Interviewer: The target is an immunity MXAN-0049 protein domain-containing protein from Flavobacterium.

Target sequence: MNITKLWKMNIYKIGSDYENYRFLLPHNDDGLVSTDGTSLIKEWKPCDYTLFKDPRKKTDKRKTDFKASCYYPGVLIIEKSCKDIFTKLSENSIEYLEINTPELINFFYVANIIKSVNTIEYEGLSQENLINSFKNGTIRFKLENIGNKDFFRDKKFSSFYFCTQKFINTINEANITGLRFTIAGIAL

Starting minibinder sequence: MLDLSGFSKYQKLRLEVVKNHAVSEGDSDEEVKEALKIEYEEFERTNSKNGIDLPSFEEVVKYILK

Co-folded model of the target and the binder:
Amino acid sequence: MNITKLWKMNIYKIGSDYENYRFLLPHNDDGLVSTDGTSLIKEWKPCDYTLFKDPRKKTDKRKTDFKASCYYPGVLIIEKSCKDIFTKLSENSIEYLEINTPELINFFYVANIIKSVNTIEYEGLSQENLINSFKNGTIRFKLENIGNKDFFRDKKFSSFYFCTQKFINTINEANITGLRFTIAGIAL
Amino acid sequence: MLDLSGFSKYQKLRLEVVKNHAVSEGDSDEEVKEALKIEYEEFERTNSKNGIDLPSFEEVVKYILK
């Protein structure tokens, strides 16, 4: 029985849990990361990342014991102990870029997916409609093109990381804090 | 048509992150503009010392909040 035509799956976009946790940013231009899926490992040199603080506030009382953060969609940062989980969930399509976090005790990496495919149904879709679908959580994804990945990047809409419910369940069961997930659409 | 000319890549990142964070906290457009203005004024001061002109704050806000 070919049940893939009857199957649909929710797809989520990954961001930081801004309400509960602080998150890391590059300290300067040296830490900037392209979000287009280009491999960066060959020329990468460790650089400083520091905690974001809202310029309007004197102090930031949010927690800093996160295991992951995701500033500006598409730049995921993970604590060293999480590497094996993210590698498995991305089907080995990920590279890890070492960073320094002078304000934190633990070691972190920028996690960069370097093998991406077109996962979104683009035919007949204007850029305006794509942006609206993203905001409304109504993007149509191609289940066949996602394959067995639970964590991925789309080749043309590459500034965001997307994930499955299985990814979310795995992250939660492993007590990996710092991320927030919101609906992006459905894979058919 | 105006991009963020005159800003460094890092300055552009800061502006986007400040906006995204304020939006994620449910801030009004006016509250988002206030956060952006603080960042803009620091970047204007820094870039002026290096002879680099920036777009007006109003133009930057239109670009960021579109």

Designer: All structures and binding effects here are computed predictions, not laboratory measurements.

Interviewer: Would A22F with E34K be expected to raise or lower binding?

Designer: Lower it sharply, most likely. Binder A22 in helix 1 grazes target R56, and E34 in helix 2 rests against it. The mutant has no reliable docked position. Added bulk or a positive charge beside that arginine could be responsible.

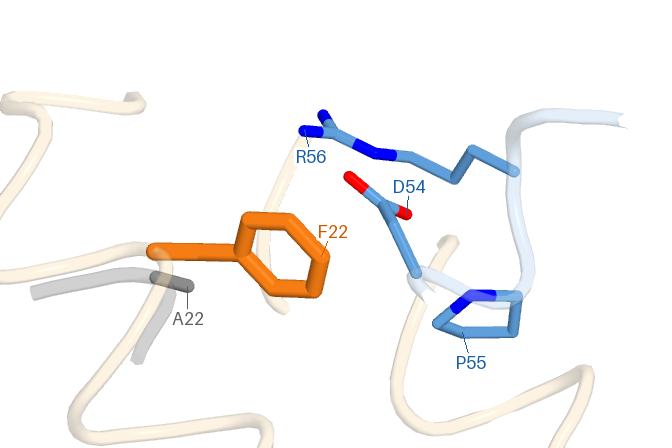
A22F near target D54, P55 and R56, with the old side chain gray, the new one orange and target residues blue. In every panel, a dashed line is a polar contact in that particular model; a bond that most other predictions lack is treated as absent in the text.

Interviewer: After E31L and A35I, is the binder predicted to bind more or less avidly?

Designer: Far less avidly, it seems. In helix 2, E31 makes a backbone hydrogen bond with target R56, and A35 nestles against that residue. Again the placement becomes uncertain, so I can only suspect that larger greasy groups suit this spot poorly.

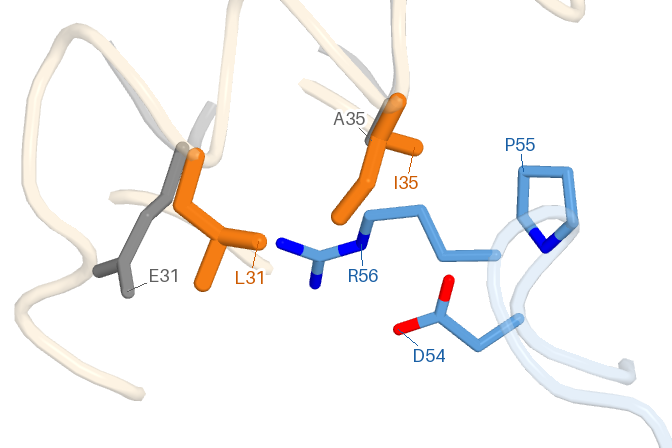
E31L and A35I, overlaid on the earlier pose, near target D54, P55 and R56.

Interviewer: Do L2I and H21Y improve the computed affinity?

Designer: Yes, predicted affinity improves, and this becomes the current lead. In helix 1, Y21 keeps the histidine's contacts with target F23 and F52 and its hydrogen bond to R62. It leaves target Y18 but reaches D54 and Y71, adding a backbone hydrogen bond with the latter. Binder E25 loses its salt bridge to target K57. Loop position 2 makes no lasting contact, so the larger, hydroxyl-bearing ring probably explains the gain.

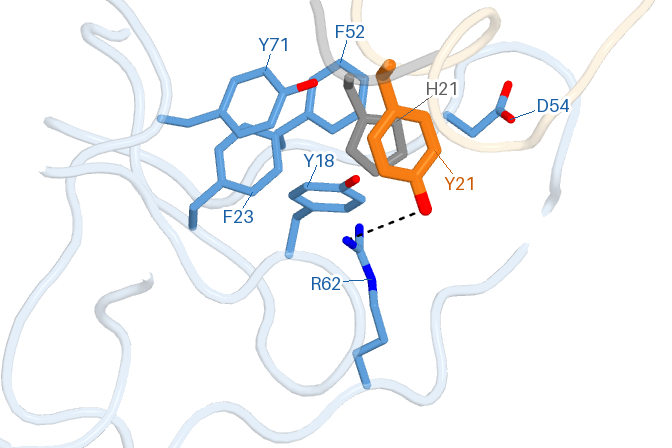
H21Y among target Y18, F23, F52, D54, R62 and Y71.

Interviewer: How would you classify modelled binding with K9W and V18F?

Designer: Greatly decreased, by prediction. In helix 1, W9 extends beyond the lysine's partner, target L32, to P26, D29 and G31, while F18 trades target F52 for R56. Binder Y21 loses its hydrogen bonds with target R62 and Y71, though it gains one to K57. The big rings may unseat the helix.

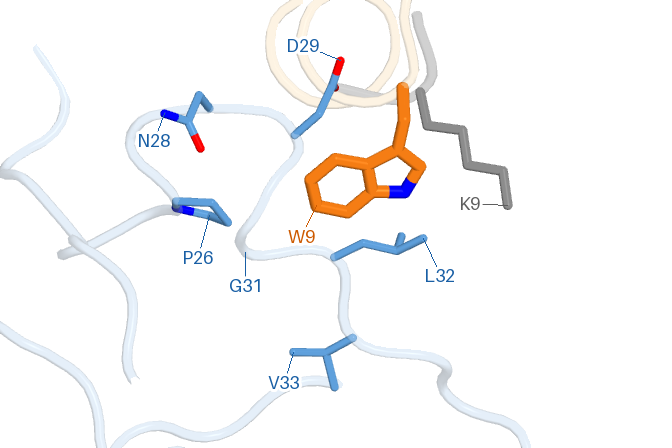
K9W near target P26, D29, G31 and L32.

Interviewer: Is pairing Y10V with S24E expected to favour binding or disfavour it?

Designer: The predictions favour it, making this the current lead. Near the start of helix 1, V10 gives up the tyrosine's hydrogen bond to the target H27 backbone, but still lies along P26 through D29 and adds L32. At the far end, E24 keeps the serine's contact with target Y18 and hydrogen-bonds to Y71. A compact hydrophobe and a longer acceptor could both help.

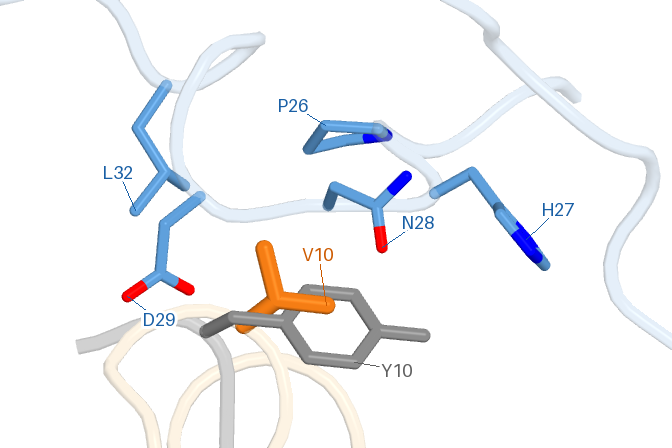
Y10V beside target P26, H27, N28, D29 and L32.

Interviewer: Against that lead, would R14I, Y21F, E24M and I38W be expected to raise or lower binding?

Designer: Lower it a great deal, most likely. F21 and M24 cannot form side-chain hydrogen bonds like their predecessors, and the bonds with target R62 and Y71 vanish. I14 loses the arginine's faint contacts, while W38 keeps the isoleucine's partners, target P55 and R56. I suspect the missing polar groups, though no mutation is isolated.

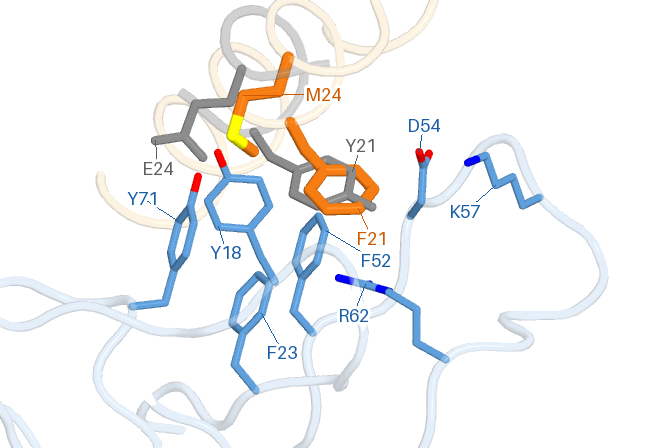
Y21F and E24M near target Y18, F23, F52, R62 and Y71.

Interviewer: With K9R, V18A, D27E and S48K, is predicted binding more or less avid?

Designer: Less avid, it seems. R9 preserves the contacts with target D29 and L32, loop residue E27 keeps the salt bridge to target R56, and position 48 stays clear. A18 only skims target F52 and P55, where valine sits snugly, but binder R14 gains hydrogen bonds. The contacts leave the cause unclear.

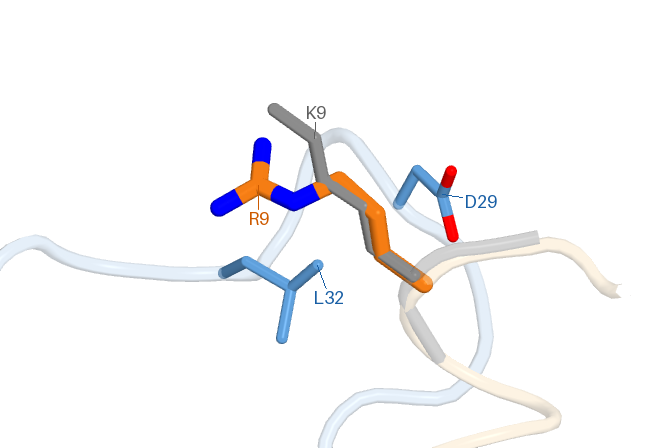
K9R beside target D29 and L32.

Interviewer: Could you tell me whether S8A and E25F improve the modelled affinity?

Designer: No, predicted affinity is about steady, so the lead stays. Loop position 8 brushes target D29 either way. At the end of helix 1, F25 settles against target Y18 and E19, where glutamate hardly engages, while binder V10 loses some packing. Extra contact does not necessarily pay.

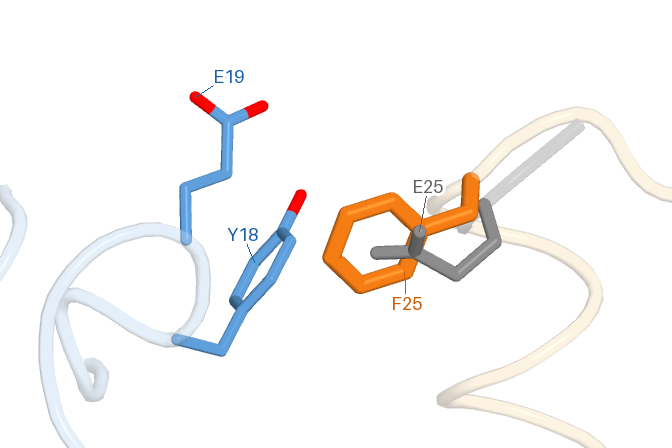
E25F beside target Y18 and E19.

Interviewer: Is computed binding increased, decreased or unchanged by L13R, Y21M, E24R and E25D?

Designer: Decreased, as modelled. In helix 1, R13 abandons the leucine's partners, target P26 and Y72, for P73. M21 retains only target F23 and F52, and neither it nor R24 hydrogen-bonds with Y71. D25 gains a salt bridge to target R56, apparently too little compensation.

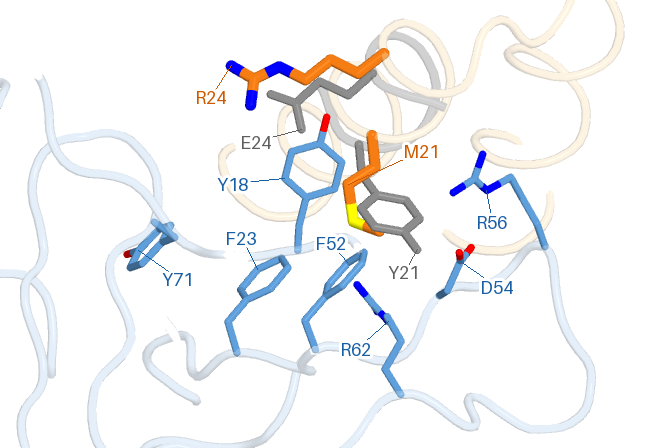
Y21M and E24R near target Y18, F23, F52, R62 and Y71.

Interviewer: Are S8D, K9L, N20D and E31V expected to favour binding or disfavour it?

Designer: They strongly disfavour it in the prediction, and the binder shifts position. D8 puts an acid beside target D29 just as L9 removes a positive charge there, plausibly causing repulsion. V31 loses the backbone hydrogen bond with target R56, while position 20 still only grazes target Y71.

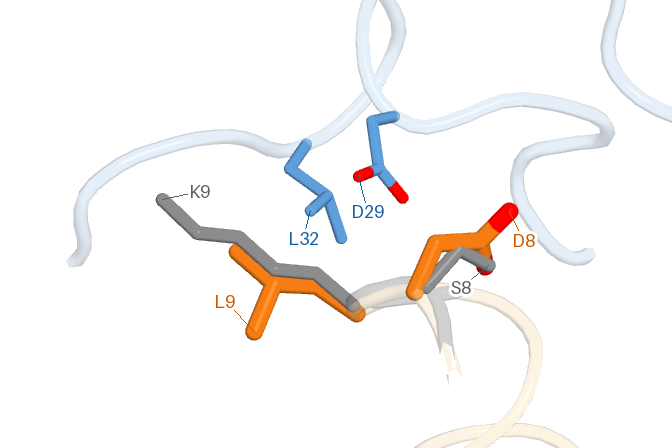
S8D and K9L beside target D29 and L32.

Interviewer: Are R14K, E25R, E39M and E58D predicted to raise or lower binding?

Designer: Raise it, most likely, so this becomes the current lead. In helix 2, M39 rests on target P55, which glutamate scarcely reaches, and a flexible hydrophobe suits a proline ring. K14 remains marginal, and D58 in helix 3 makes no lasting contact. R25 sits near target R56 and K57, an unpromising charge match. M39 is my guess, but the contacts cannot settle it.

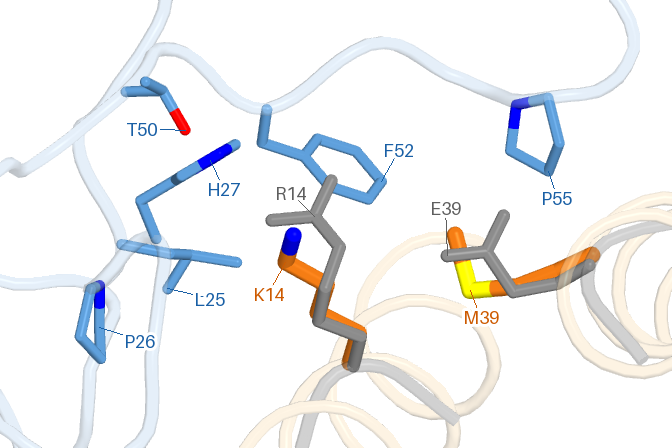
R14K and E39M near target L25, P26, H27, F52 and P55.

Interviewer: After V18A and K66Q, is the binder expected to bind more or less avidly?

Designer: Apparently neither; modelled binding looks unchanged, and the lead stands. A18 keeps target F52 but loses P55, and the terminal position 66 is off the interface. So valine at 18 seems dispensable here, and V18A alone may not explain the earlier drop.

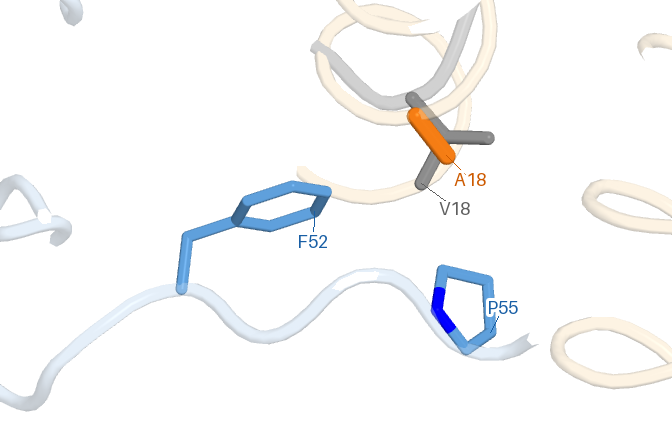
V18A beside target F52 and P55.

Interviewer: Does predicted affinity improve with K9Y, V10L, E24Q and A35V?

Designer: No, computed affinity drops. Y9 and L10 both lose their backbone hydrogen bonds with target D29 and their close fit against L32. Q24 leaves target Y71 for R180, and binder Y21 also loses Y71. V35 adds target P55, but helix 1 appears to loosen at both ends.

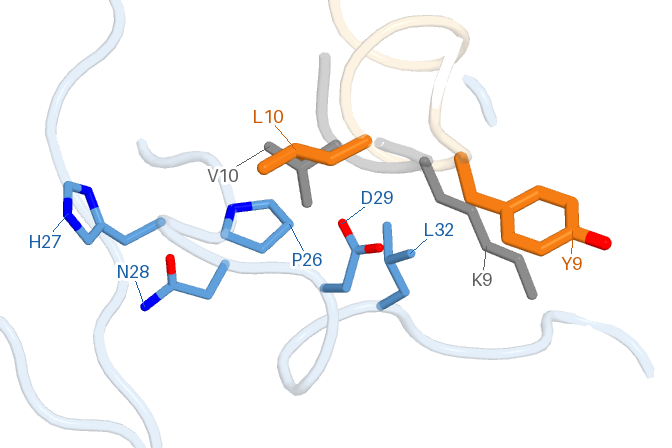
K9Y and V10L near target P26, N28, D29 and L32.

Interviewer: How would you classify the effect of K14E with E24R?

Designer: A large decrease in predicted binding. R24 gains a backbone hydrogen bond with target Y18 but loses glutamate's bond to Y71, as arginine cannot serve as the acceptor. Position 14 is peripheral before and after, so I suspect position 24, although either charge reversal could matter.

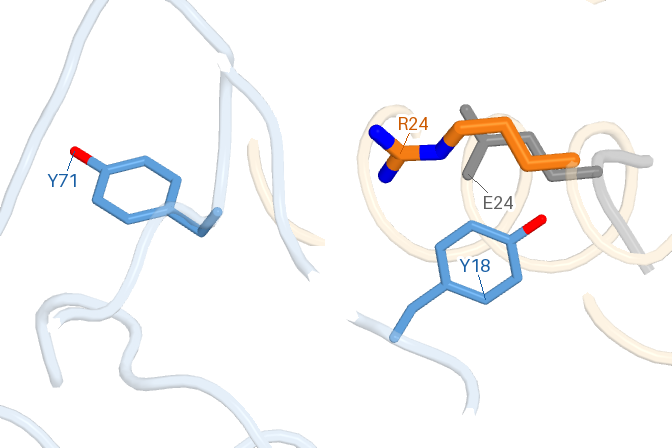
E24R beside target Y18 and Y71.

Interviewer: Do S8R and E31W favour modelled binding or disfavour it?

Designer: Disfavour it, according to the prediction. R8 only brushes target N28 and D29, forming no salt bridge. W31 leans on target R56 but loses the backbone hydrogen bond, suggesting that a ring is a poor substitute for the acid there.

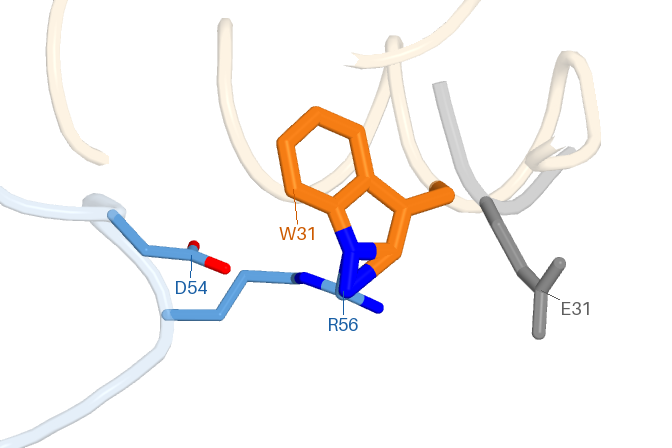
E31W near target D54 and R56.

Interviewer: Would K9P, L13F, D27L and A35Q be expected to raise or lower binding?

Designer: Lower it steeply, most likely. P9 has no amide hydrogen, and the backbone bond to target D29 disappears. L27 forfeits the salt bridge with target R56, and Q35 moves from R56 to P55. F13 leaves target Y72 and spreads onto L25, L32, P73 and V75, but that broader contact seemingly cannot offset the other changes.

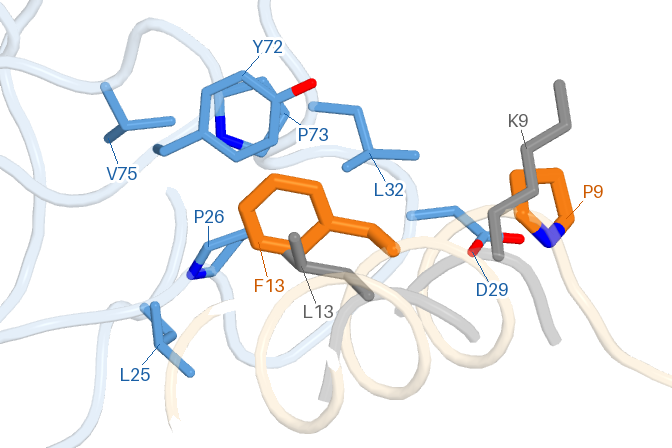
K9P and L13F near target L25, P26, D29, L32, Y72, P73 and V75.

Interviewer: With V18I, Y21I, E31T and A35L, is computed binding more or less avid?

Designer: Much less avid, it seems. I21 retains only target Y18 and F23, losing the tyrosine's hydrogen bonds, and binder E24 loses its bond to target Y71. T31 lets go of target R56. I18 and L35 keep their partners, so positions 21 and 31 are the likelier causes.

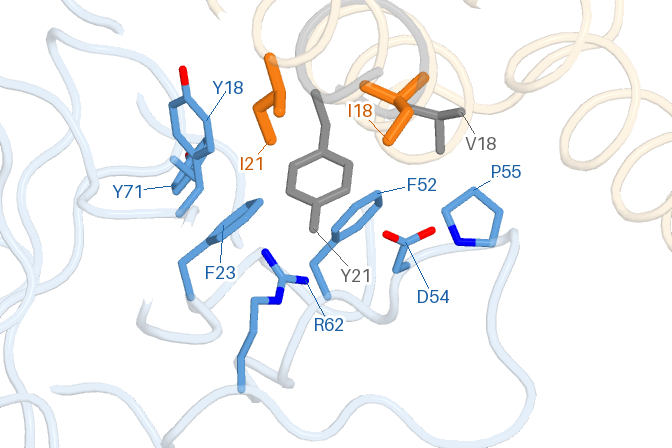
V18I and Y21I near target Y18, F23, F52, P55, R62 and Y71.

Interviewer: Which design comes out best overall?

Designer: The one carrying L2I, Y10V, R14K, H21Y, S24E, E25R, E39M and E58D. It is predicted to bind far better than the start, with a confidently modelled interface.

Final sequence: MIDLSGFSKVQKLKLEVVKNYAVERGDSDEEVKEALKIMYEEFERTNSKNGIDLPSFDEVVKYILK

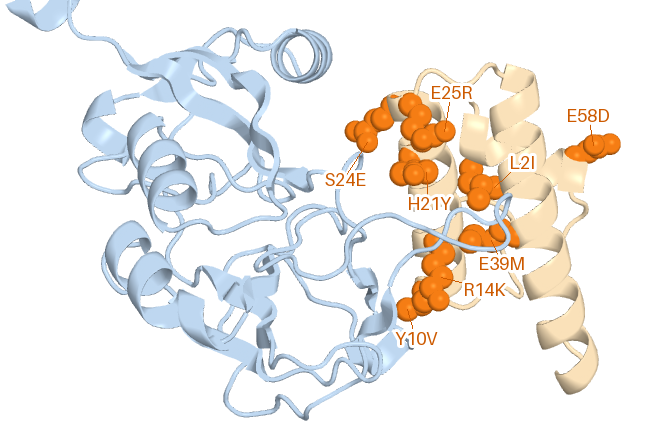
The final complex, with the target pale blue, the binder pale orange and side chains that differ from the start as orange spheres.

Interviewer: What does this target want from a binder?

Designer: The predictions favour a helix 1 with compact hydrophobes along it and hydrogen bonds at both ends. Binder K9 and V10 meet target D29 and L32, L13 lies on target P26 and Y72, and V17 covers target F23, L25, F52 and Y71. Position 18 takes valine or alanine. Binder Y21 supplies a ring and hydrogen bonds with target R62 and Y71, while E24 offers Y71 an acceptor.

Around target R56, the predictions favour acids at binder positions 27, 31 and 34 and a small alanine at 35, with hydrophobic I38 and M39 against target P55.

They argue against replacing Y21, E24 or E31, putting an acid beside target D29, or adding bulk at binder positions 9, 18, 22 and 35. Since every mutant combines changes, these preferences are inferences. Preserving the polar links generally looks more valuable than adding contact.